# Mutating a nanobody against a Chryseobacterium ATP-grasp protein

A phenylalanine in the last loop of the chain presents its aromatic ring at a site on our target, an ATP-grasp domain-containing protein from Chryseobacterium. The site also takes in the preceding helix and a loop bearing a tryptophan. The binder is a 118-residue nanobody. All structures and binding outcomes here are computational estimates, and none has been measured.

Target sequence: MDKVTNIKGFDTLDLESMVFTSEVVEWELEVRCFVLNNQLITHSSYWRNDAFDTSPLSGSEQKELFDFFENFIQQYGETLPKAIVLDFGIIKGKGWALIEANPAWCSDLYTCDAEKALEVIVKSCFKN

Starting nanobody: QVQLVESGGGLVQAGGSLRLSCAASGSTDSIRVMGWYRQAPGKERELVAAILVSLGPAYYADSVKGRFTISRDNAKNTVYLQMNSLKPEDTAVYYCAANLYGEPDPYWGQGTQVTVSS

A model of the two together, with the target as the first chain:
């Protein structure tokens, strides 16, 4: 079964700022990003070419991720919770996209820096 | 459901030490993070230290780094806060908290008073 892309809302996110898709896509790369105050704090790949894979991003992949992240924050940053997990990935043949937004308090770390991720997790436990 | 029982608070002179304990009971297999918060009179509650229960890494607020150490006893579902080089500014009610996987709101203990005299 092909992977289905779902974009879930946040507690404070405006529905008009969300991207809905039921299109079946193939993800070449998936990266989990712990985000605090619209800054990317720590990240880890977790999926590459149809398999679980936490290998580090290449230098070019990392630059592409940060560029995409900054553009995403420019468009949606005002609507994001203070602490959140954003999963981004590369759709085969199409480029970078948002996969899902998740609460940090329930998100797996994979190979993220655990101390940095913990700060994001504890900040997600208080609602503003 | 989880119940948290704190102990170890009290009165201590500046420069002294205290060790707080927080024992968790109930549905403890779901605990992801345990930590300590404090609230001084007239101030908002602030995070002091937290630990990822399964992995062990700890977080500390800047105001306590190097002076406080959080640790846990895996066998007893208990976390400790070792507070050294105490200052009058550390005077507060200290609360134990636990975040459970799948639940957004933490569980809280009743709090224990720590008073640091000059």
């Amino acid at each position: 079964m092909d992977k289905v892309t779902n974009i879930k809302g946040f507690d404070t996110l405006d529905l008009e700022s969300m991207v809905f898709t039921s299109e079946v896509v193939e993800w070449e790369l998936e990266v989990r990003c712990f985000v605090l105050n619209n800054q990317l704090i720590t990240h880890s790949s977790y999926w590459r070419n149809d398999a679980f894979d936490t290998s580090p991003l290449s230098g070019s992949e990392q630059k592409e991720l940060f560029d995409f992240f900054e553009n995403f924050i420019q468009q949606y940053g005002e609507t994001l919770p203070k602490a959140i997990v954003l999963d981004f990935g590369i759709i085969k043949g199409k480029g970078w996209a948002l996969i899902e937004a998740n609460p940090a308090w329930c998100s797996d770390l994979y190979t993220c820096d655990a101390e940095k991720a913990l700060e994001v997790i504890v900040k997600s436990c208080f609602k503003n | 459901q989880v119940q948290l029982v704190e102990s170890g608070g009290g009165l201590v002179q500046a420069g002294g030490s205290l060790r707080l304990s927080c024992a968790a009971s109930g549905s403890t297999d779901s605990i992801r993070v345990m930590g300590w918060y404090r609230q001084a009179p007239g101030k908002e509650r602030e995070l002091v230290a937290a630990i990822l229960v399964s992995l062990g890494p700890a977080y500390y607020a800047d105001s306590v780094k190097g002076r406080f150490t959080i640790s846990r006893d895996n066998a007893k579902n208990t976390v400790y806060l070792q507070m050294n080089s105490l200052k009058p500014e550390d005077t507060a009610v200290y609360y134990c908290a636990a975040n459970l996987y799948g639940e957004p709101d933490p569980y809280w203990g009743q709090g224990t008073q720590v008073t640091v005299s000059s």

Numbering runs sequentially along each chain and follows no antibody scheme. In the starting model, binder residues V33, L47, L52, P57 and Y59 lie against the target helix, which carries A114, L118, E119 and V122. Binder Y37, N99 and W108 meet the terminal loop at target C125 and F126, while binder R32, Y101 and P104 meet the loop around target W105. Each mutant is made from, and compared with, the best design so far, called the parent sequence.

1. For the mutant with R to G at position 32, L to H at 55, G to D at 102 and P to G at 104, the interface is predicted to bind far worse. In the parent, binder R32 hydrogen-bonds to the backbone of target A104, W105 and S107, and binder P104 rests on target W105. The mutant cannot be placed reliably on the target, so its contacts are unknown and no single mutation can be blamed.

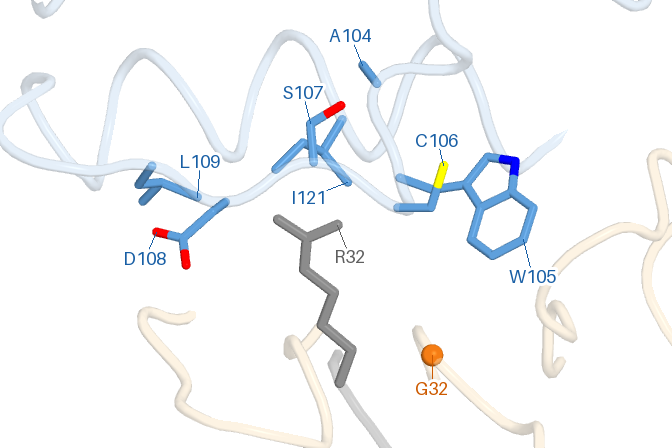
R to G at position 32 near target A104, W105 and S107, with the old side chain gray, the new one orange and target residues blue. Only one of the repeated predictions is pictured each time, with dashes for its possible hydrogen bonds; the description keeps to bonds found in a majority of the models.

2. With R to N at position 32, M to V at 34, A to G at 58 and P to L at 106, the modelled grip on the target tightens. Binder N32 gives up the arginine's hydrogen bonds, but contacts gather around target F126: binder L106 and V33 now press on it, and V34 grazes it. Binder Y37, in the framework, gains hydrogen bonds to the backbone of target F126 and K127. Better burial of the ring may explain the gain, although the mutations are not separated. This mutant becomes the parent sequence.

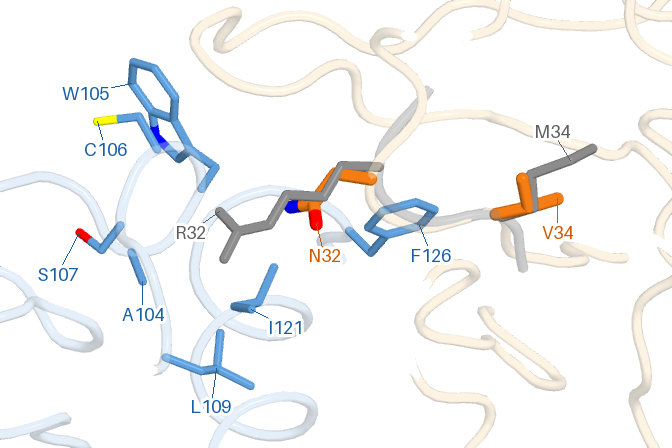
R to N at position 32 and M to V at 34, with target W105, I121 and F126.

3. After V to I at position 33, Y to G at 59, G to Y at 102 and L to M at 106, predicted binding deteriorates sharply relative to the parent sequence. Glycine removes the binder ring that covers target L118, E119 and V122, and the other mutations alter residues touching target W105, L118 and F126. No dependable model of the complex emerges to show which change matters.

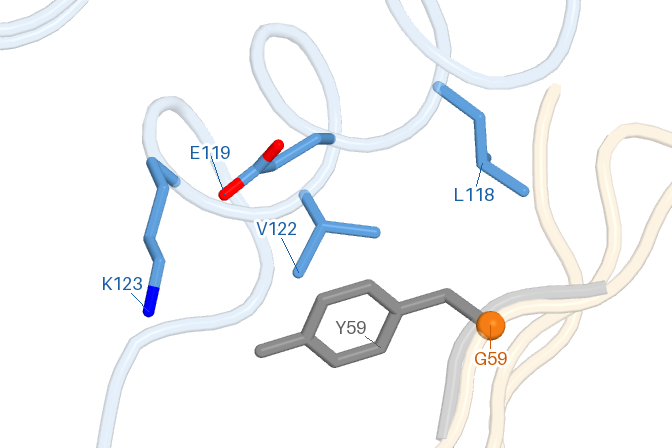
Y to G at position 59, laid onto the parent's pose beside target L118, E119 and V122.

4. The likely effect of Y to D at position 59 is that predicted binding gets much weaker. Aspartate still reaches target L118 but loses the tyrosine's contact with E119 and V122, and binder Y37 loses its hydrogen bonds to the terminal loop. A short acid covers less of the helix and may also be repelled by target E119.

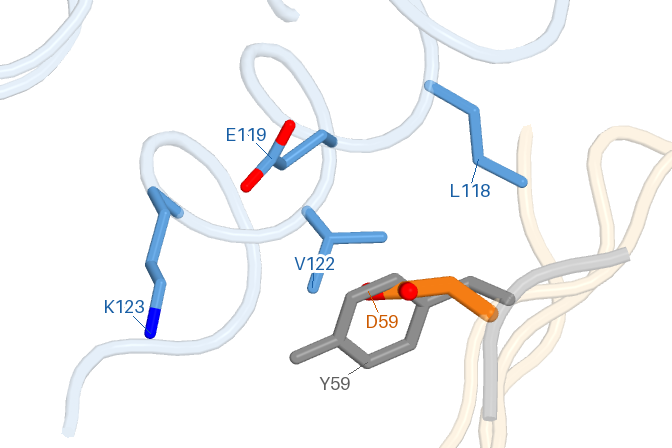
Y to D at position 59, facing target L118, E119, V122 and K123.

5. The binder bearing N to Q at position 99 is predicted to engage the target more tightly than the parent sequence does. This CDR3 residue keeps its packing against target C125 and F126 and adds a hydrogen bond to the backbone of target W105. The extra methylene probably gives the amide enough reach to bridge the two target loops. Q99 is carried forward.

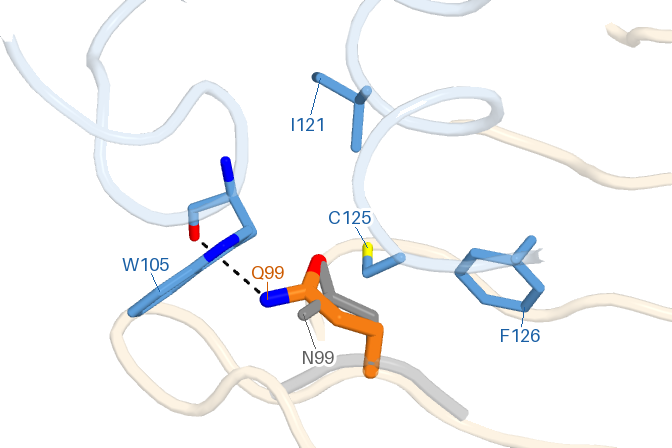
N to Q at position 99, among target W105, C125 and F126.

6. For the mutant with G to S at position 35, I to L at 51, L to I at 55 and G to V at 58, the computed interface binds far worse. The nanobody shifts on the target, and its residue 55 leaves target A114. Binder V33 and Y37 stop packing against target F126, and Y37 loses its bond to target K127. New contacts, including binder L47 on target V122 and a backbone bond from binder P104 to target F126, apparently do not compensate.

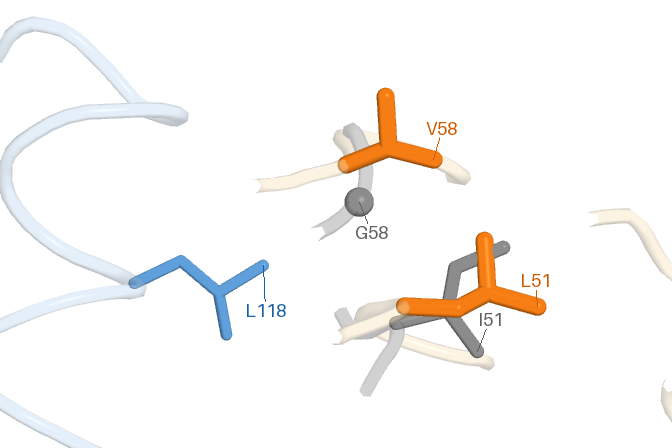
G to V at position 58 and I to L at 51, near target L118.

7. With P to A at position 57, the predicted grip tightens. Alanine sits against target A114 and E115 just as proline does, and neighbouring binder L55 loses its packing on A114, so the contacts do not explain the gain. Removing the proline ring may let CDR2 settle more comfortably. A57 joins the parent sequence.

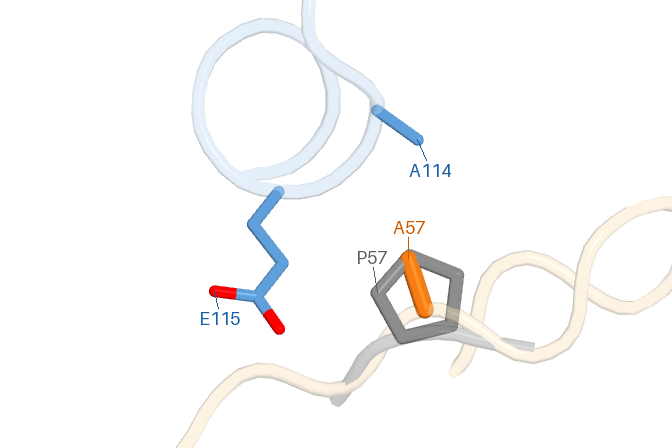
P to A at position 57, beside target A114 and E115.

8. After Y to V at position 59, L to M at 100, G to L at 102 and P to S at 104, computed binding deteriorates greatly. Binder V59 keeps target L118 but loses E119 and V122, and L102 lacks the glycine's backbone hydrogen bond with target W105. Contacts at binder positions 100 and 104 are unchanged. The resemblance to mutant 4 makes the missing tyrosine a suspect, without isolating it.

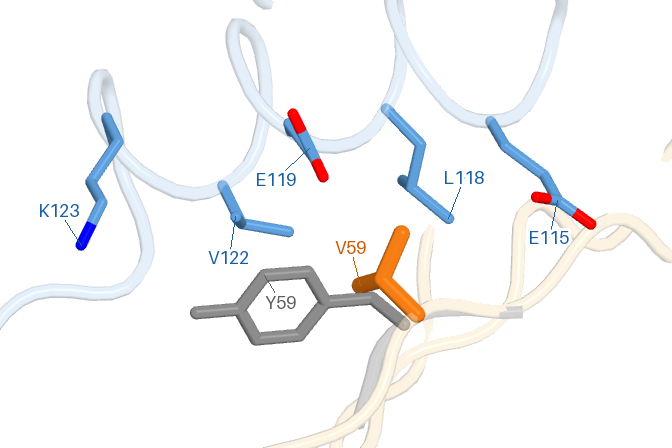
Y to V at position 59, with target L118, E119 and V122.

9. The expected effect of L to D at position 106 is much weaker binding. Aspartate still touches target F126 and even hydrogen-bonds to its backbone. However, the binder's framework contacts rearrange: Y37 loses its bonds to target F126 and K127, and L47 moves from target F126 to V122. A carboxylate is costly to strip of water, which probably makes it a poorer neighbour for the ring than leucine.

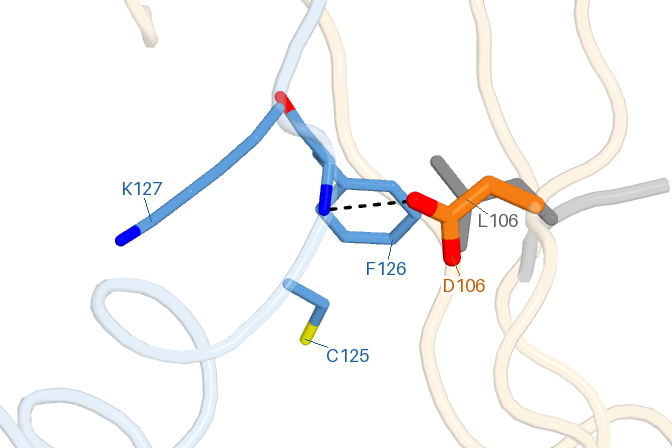
L to D at position 106, near target C125, F126 and K127.

10. The binder bearing L to R at position 106 is modelled as engaging the target less tightly than the parent sequence does. Arginine keeps contact with target F126 and adds hydrogen bonds with target N128, but binder V33 leaves the ring and Y37 again loses its hydrogen bonds. The penalty is smaller than with aspartate, perhaps because the aliphatic stem of arginine partly imitates leucine.

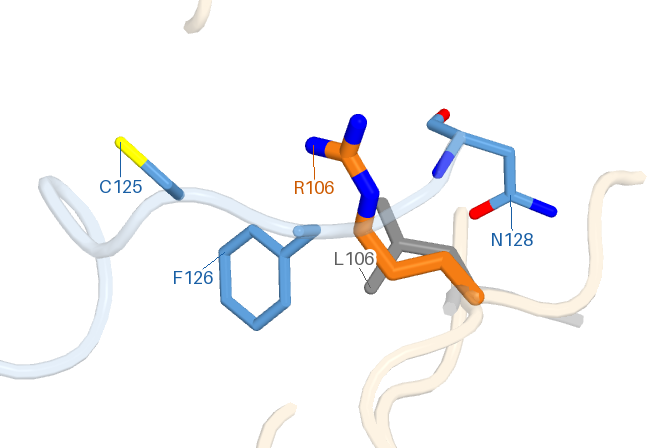
L to R at position 106, near target C125, F126 and N128.

11. For the mutant with P to K at position 104, the interface is predicted to bind about as well as before. Lysine lies against target W105 as proline does, which suggests that a flexible run of methylenes can serve here in place of a rigid ring. With no clear gain, the parent sequence keeps P104.

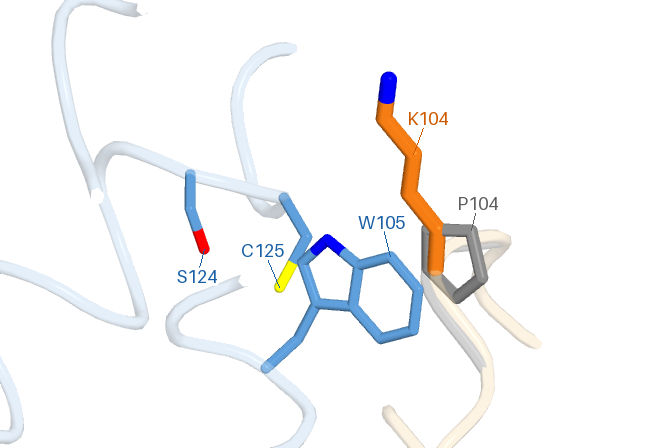
P to K at position 104, with target W105, S124 and C125.

12. With L to Q at position 52, the modelled grip loosens greatly. Either side chain contacts target L118, so the contact pattern alone does not account for the loss. The likely cause is chemical: a polar amide now sits against a hydrocarbon side chain that cannot replace the hydrogen bonds it would make with water.

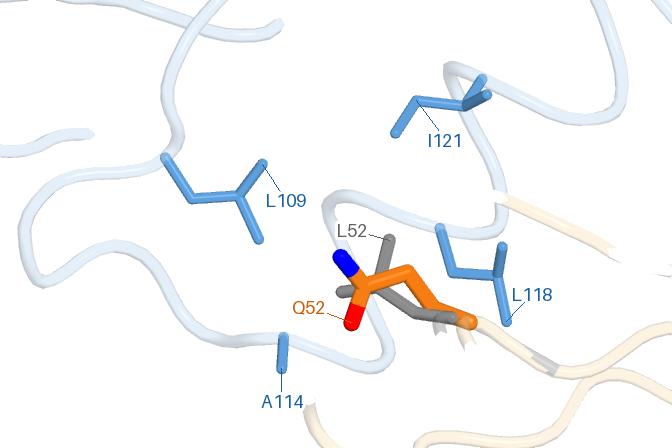
L to Q at position 52, among target L109, A114, L118 and I121.

13. After G to M at position 35, predicted binding deteriorates relative to the parent sequence. Glycine only brushes target F126, whereas methionine packs against target V122. Meanwhile binder V33 loses its hold on target F126, and binder Y37 loses its bonds to the terminal loop. Added bulk here seems to buy helix contact at the expense of the fit around the phenylalanine.

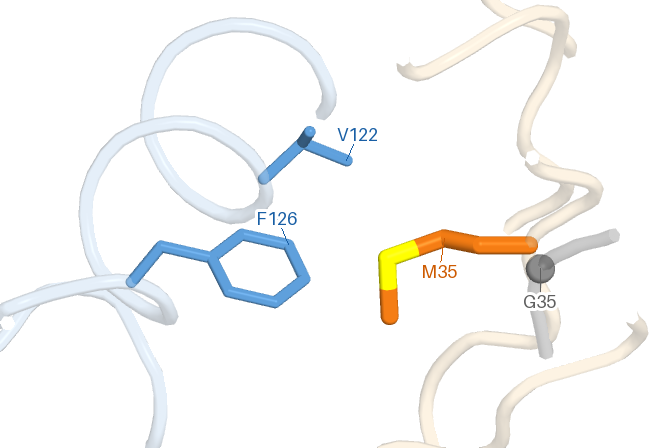
G to M at position 35, with target V122 and F126.

14. The expected effect of V to K at position 33, L to F at 52, Y to F at 59 and Y to R at 101 is far weaker binding. In the parent, the first three positions all touch target L118, while binder Y101 rests on target C106 and hydrogen-bonds to target D108. A lysine between target L118 and F126 is plausibly unfavourable, but the mutant has no trustworthy pose and the cause stays open.

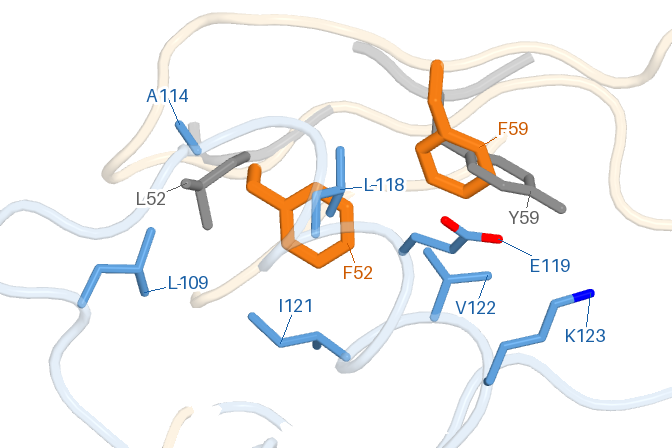
Y to F at position 59 and L to F at 52, laid onto the parent's pose near target A114, L118 and V122.

15. The binder bearing N to F at position 32, A to Y at 50, L to M at 52 and Q to L at 99 is predicted to engage the target far less tightly than the parent sequence does. Leucine lacks the amide with which binder Q99 bonds to target W105, and the new aromatic rings may crowd the interface. Both explanations are conjecture, since the mutant's placement is uncertain.

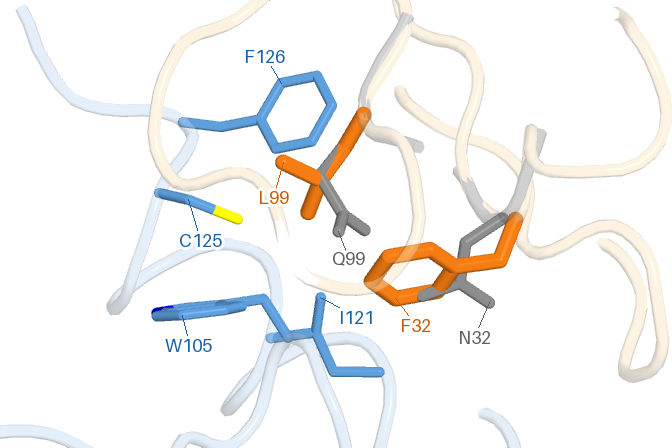
Q to L at position 99 and N to F at 32, laid onto the parent's pose near target W105, I121 and F126.

16. For the mutant with G to Y at position 58, the modelled interface binds far worse. Tyrosine, like glycine, only skims target E115 and L118, and binder L47 and L55 actually gain packing on the helix. The contacts therefore offer no explanation. CDR2 may need the small size or backbone freedom of glycine, which would also fit the valine in mutant 6.

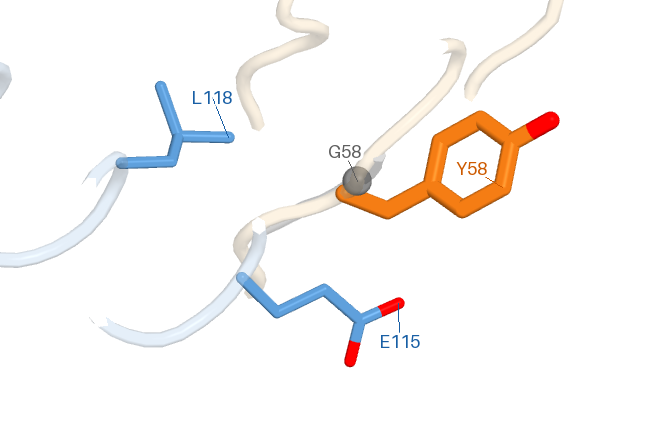
G to Y at position 58, beside target E115 and L118.

17. With G to T at position 102, the predicted grip neither tightens nor loosens appreciably. The backbone hydrogen bond between this position and target W105 disappears, while binder N32 gains one to the backbone of the same tryptophan. The exchange may roughly balance. The parent sequence keeps G102.

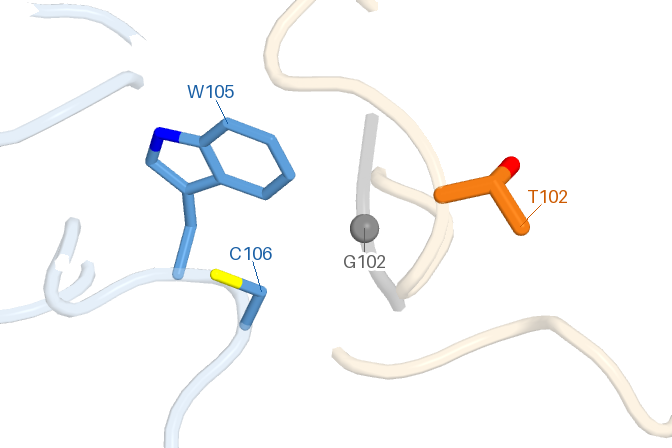
G to T at position 102, beside target W105 and C106.

18. After G to A at position 58, Q to N at 99, L to V at 100 and L to P at 106, computed binding deteriorates steeply. Three of these mutations restore starting residues. Binder N99 no longer reaches the backbone of target W105, P106 gives up the packing on target F126, and Y37 loses its bonds to the terminal loop. Contacts acquired in mutants 2 and 5 are thus undone together, and their individual shares remain unknown.

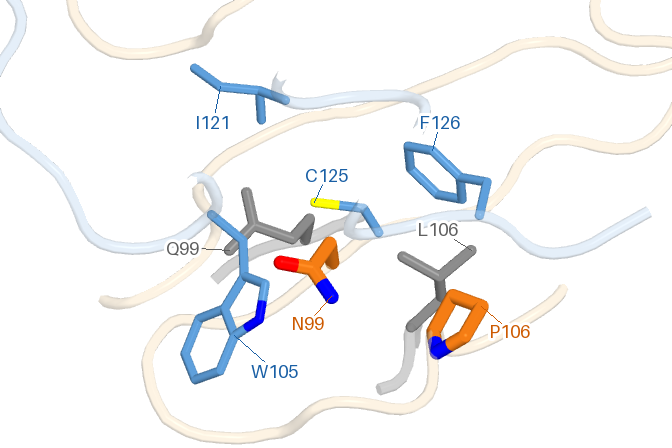
Q to N at position 99 and L to P at 106, with target W105, C125 and F126.

The best design overall is mutant 7, which is predicted to bind far better than the starting nanobody. It carries R to N at position 32, M to V at 34, P to A at 57, A to G at 58, N to Q at 99 and P to L at 106.

Final nanobody: QVQLVESGGGLVQAGGSLRLSCAASGSTDSINVVGWYRQAPGKERELVAAILVSLGAGYYADSVKGRFTISRDNAKNTVYLQMNSLKPEDTAVYYCAAQLYGEPDLYWGQGTQVTVSS

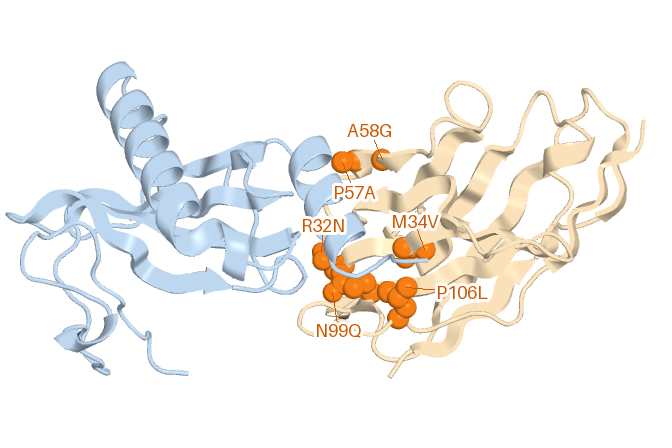
The whole final complex, with the target pale blue, the binder pale orange and side chains that differ from the start as orange spheres.

The predictions favor a binder that surrounds target F126 with nonpolar and aromatic side chains, here V33, Y37, L47 and L106, with Y37 also bonding to the backbone of target F126 and K127. Along the target helix, they favor binder L52 against target L118, the broad ring of binder Y59 across target L118, E119 and V122, and small residues between them in CDR2, alanine at 57 and glycine at 58. Binder position 99 does best with an amide long enough to reach the backbone of target W105. Binder Y101 holds the same loop, while positions 102 and 104 tolerate threonine and lysine, respectively.

The changes to avoid in the binder, on these predictions, are a charge at position 106, a polar amide at 52, a short side chain at 59 and bulk at 35 or 58. Extra contacts elsewhere appear to be a poor trade when they cost binder Y37 its hydrogen bonds to the target's terminal loop.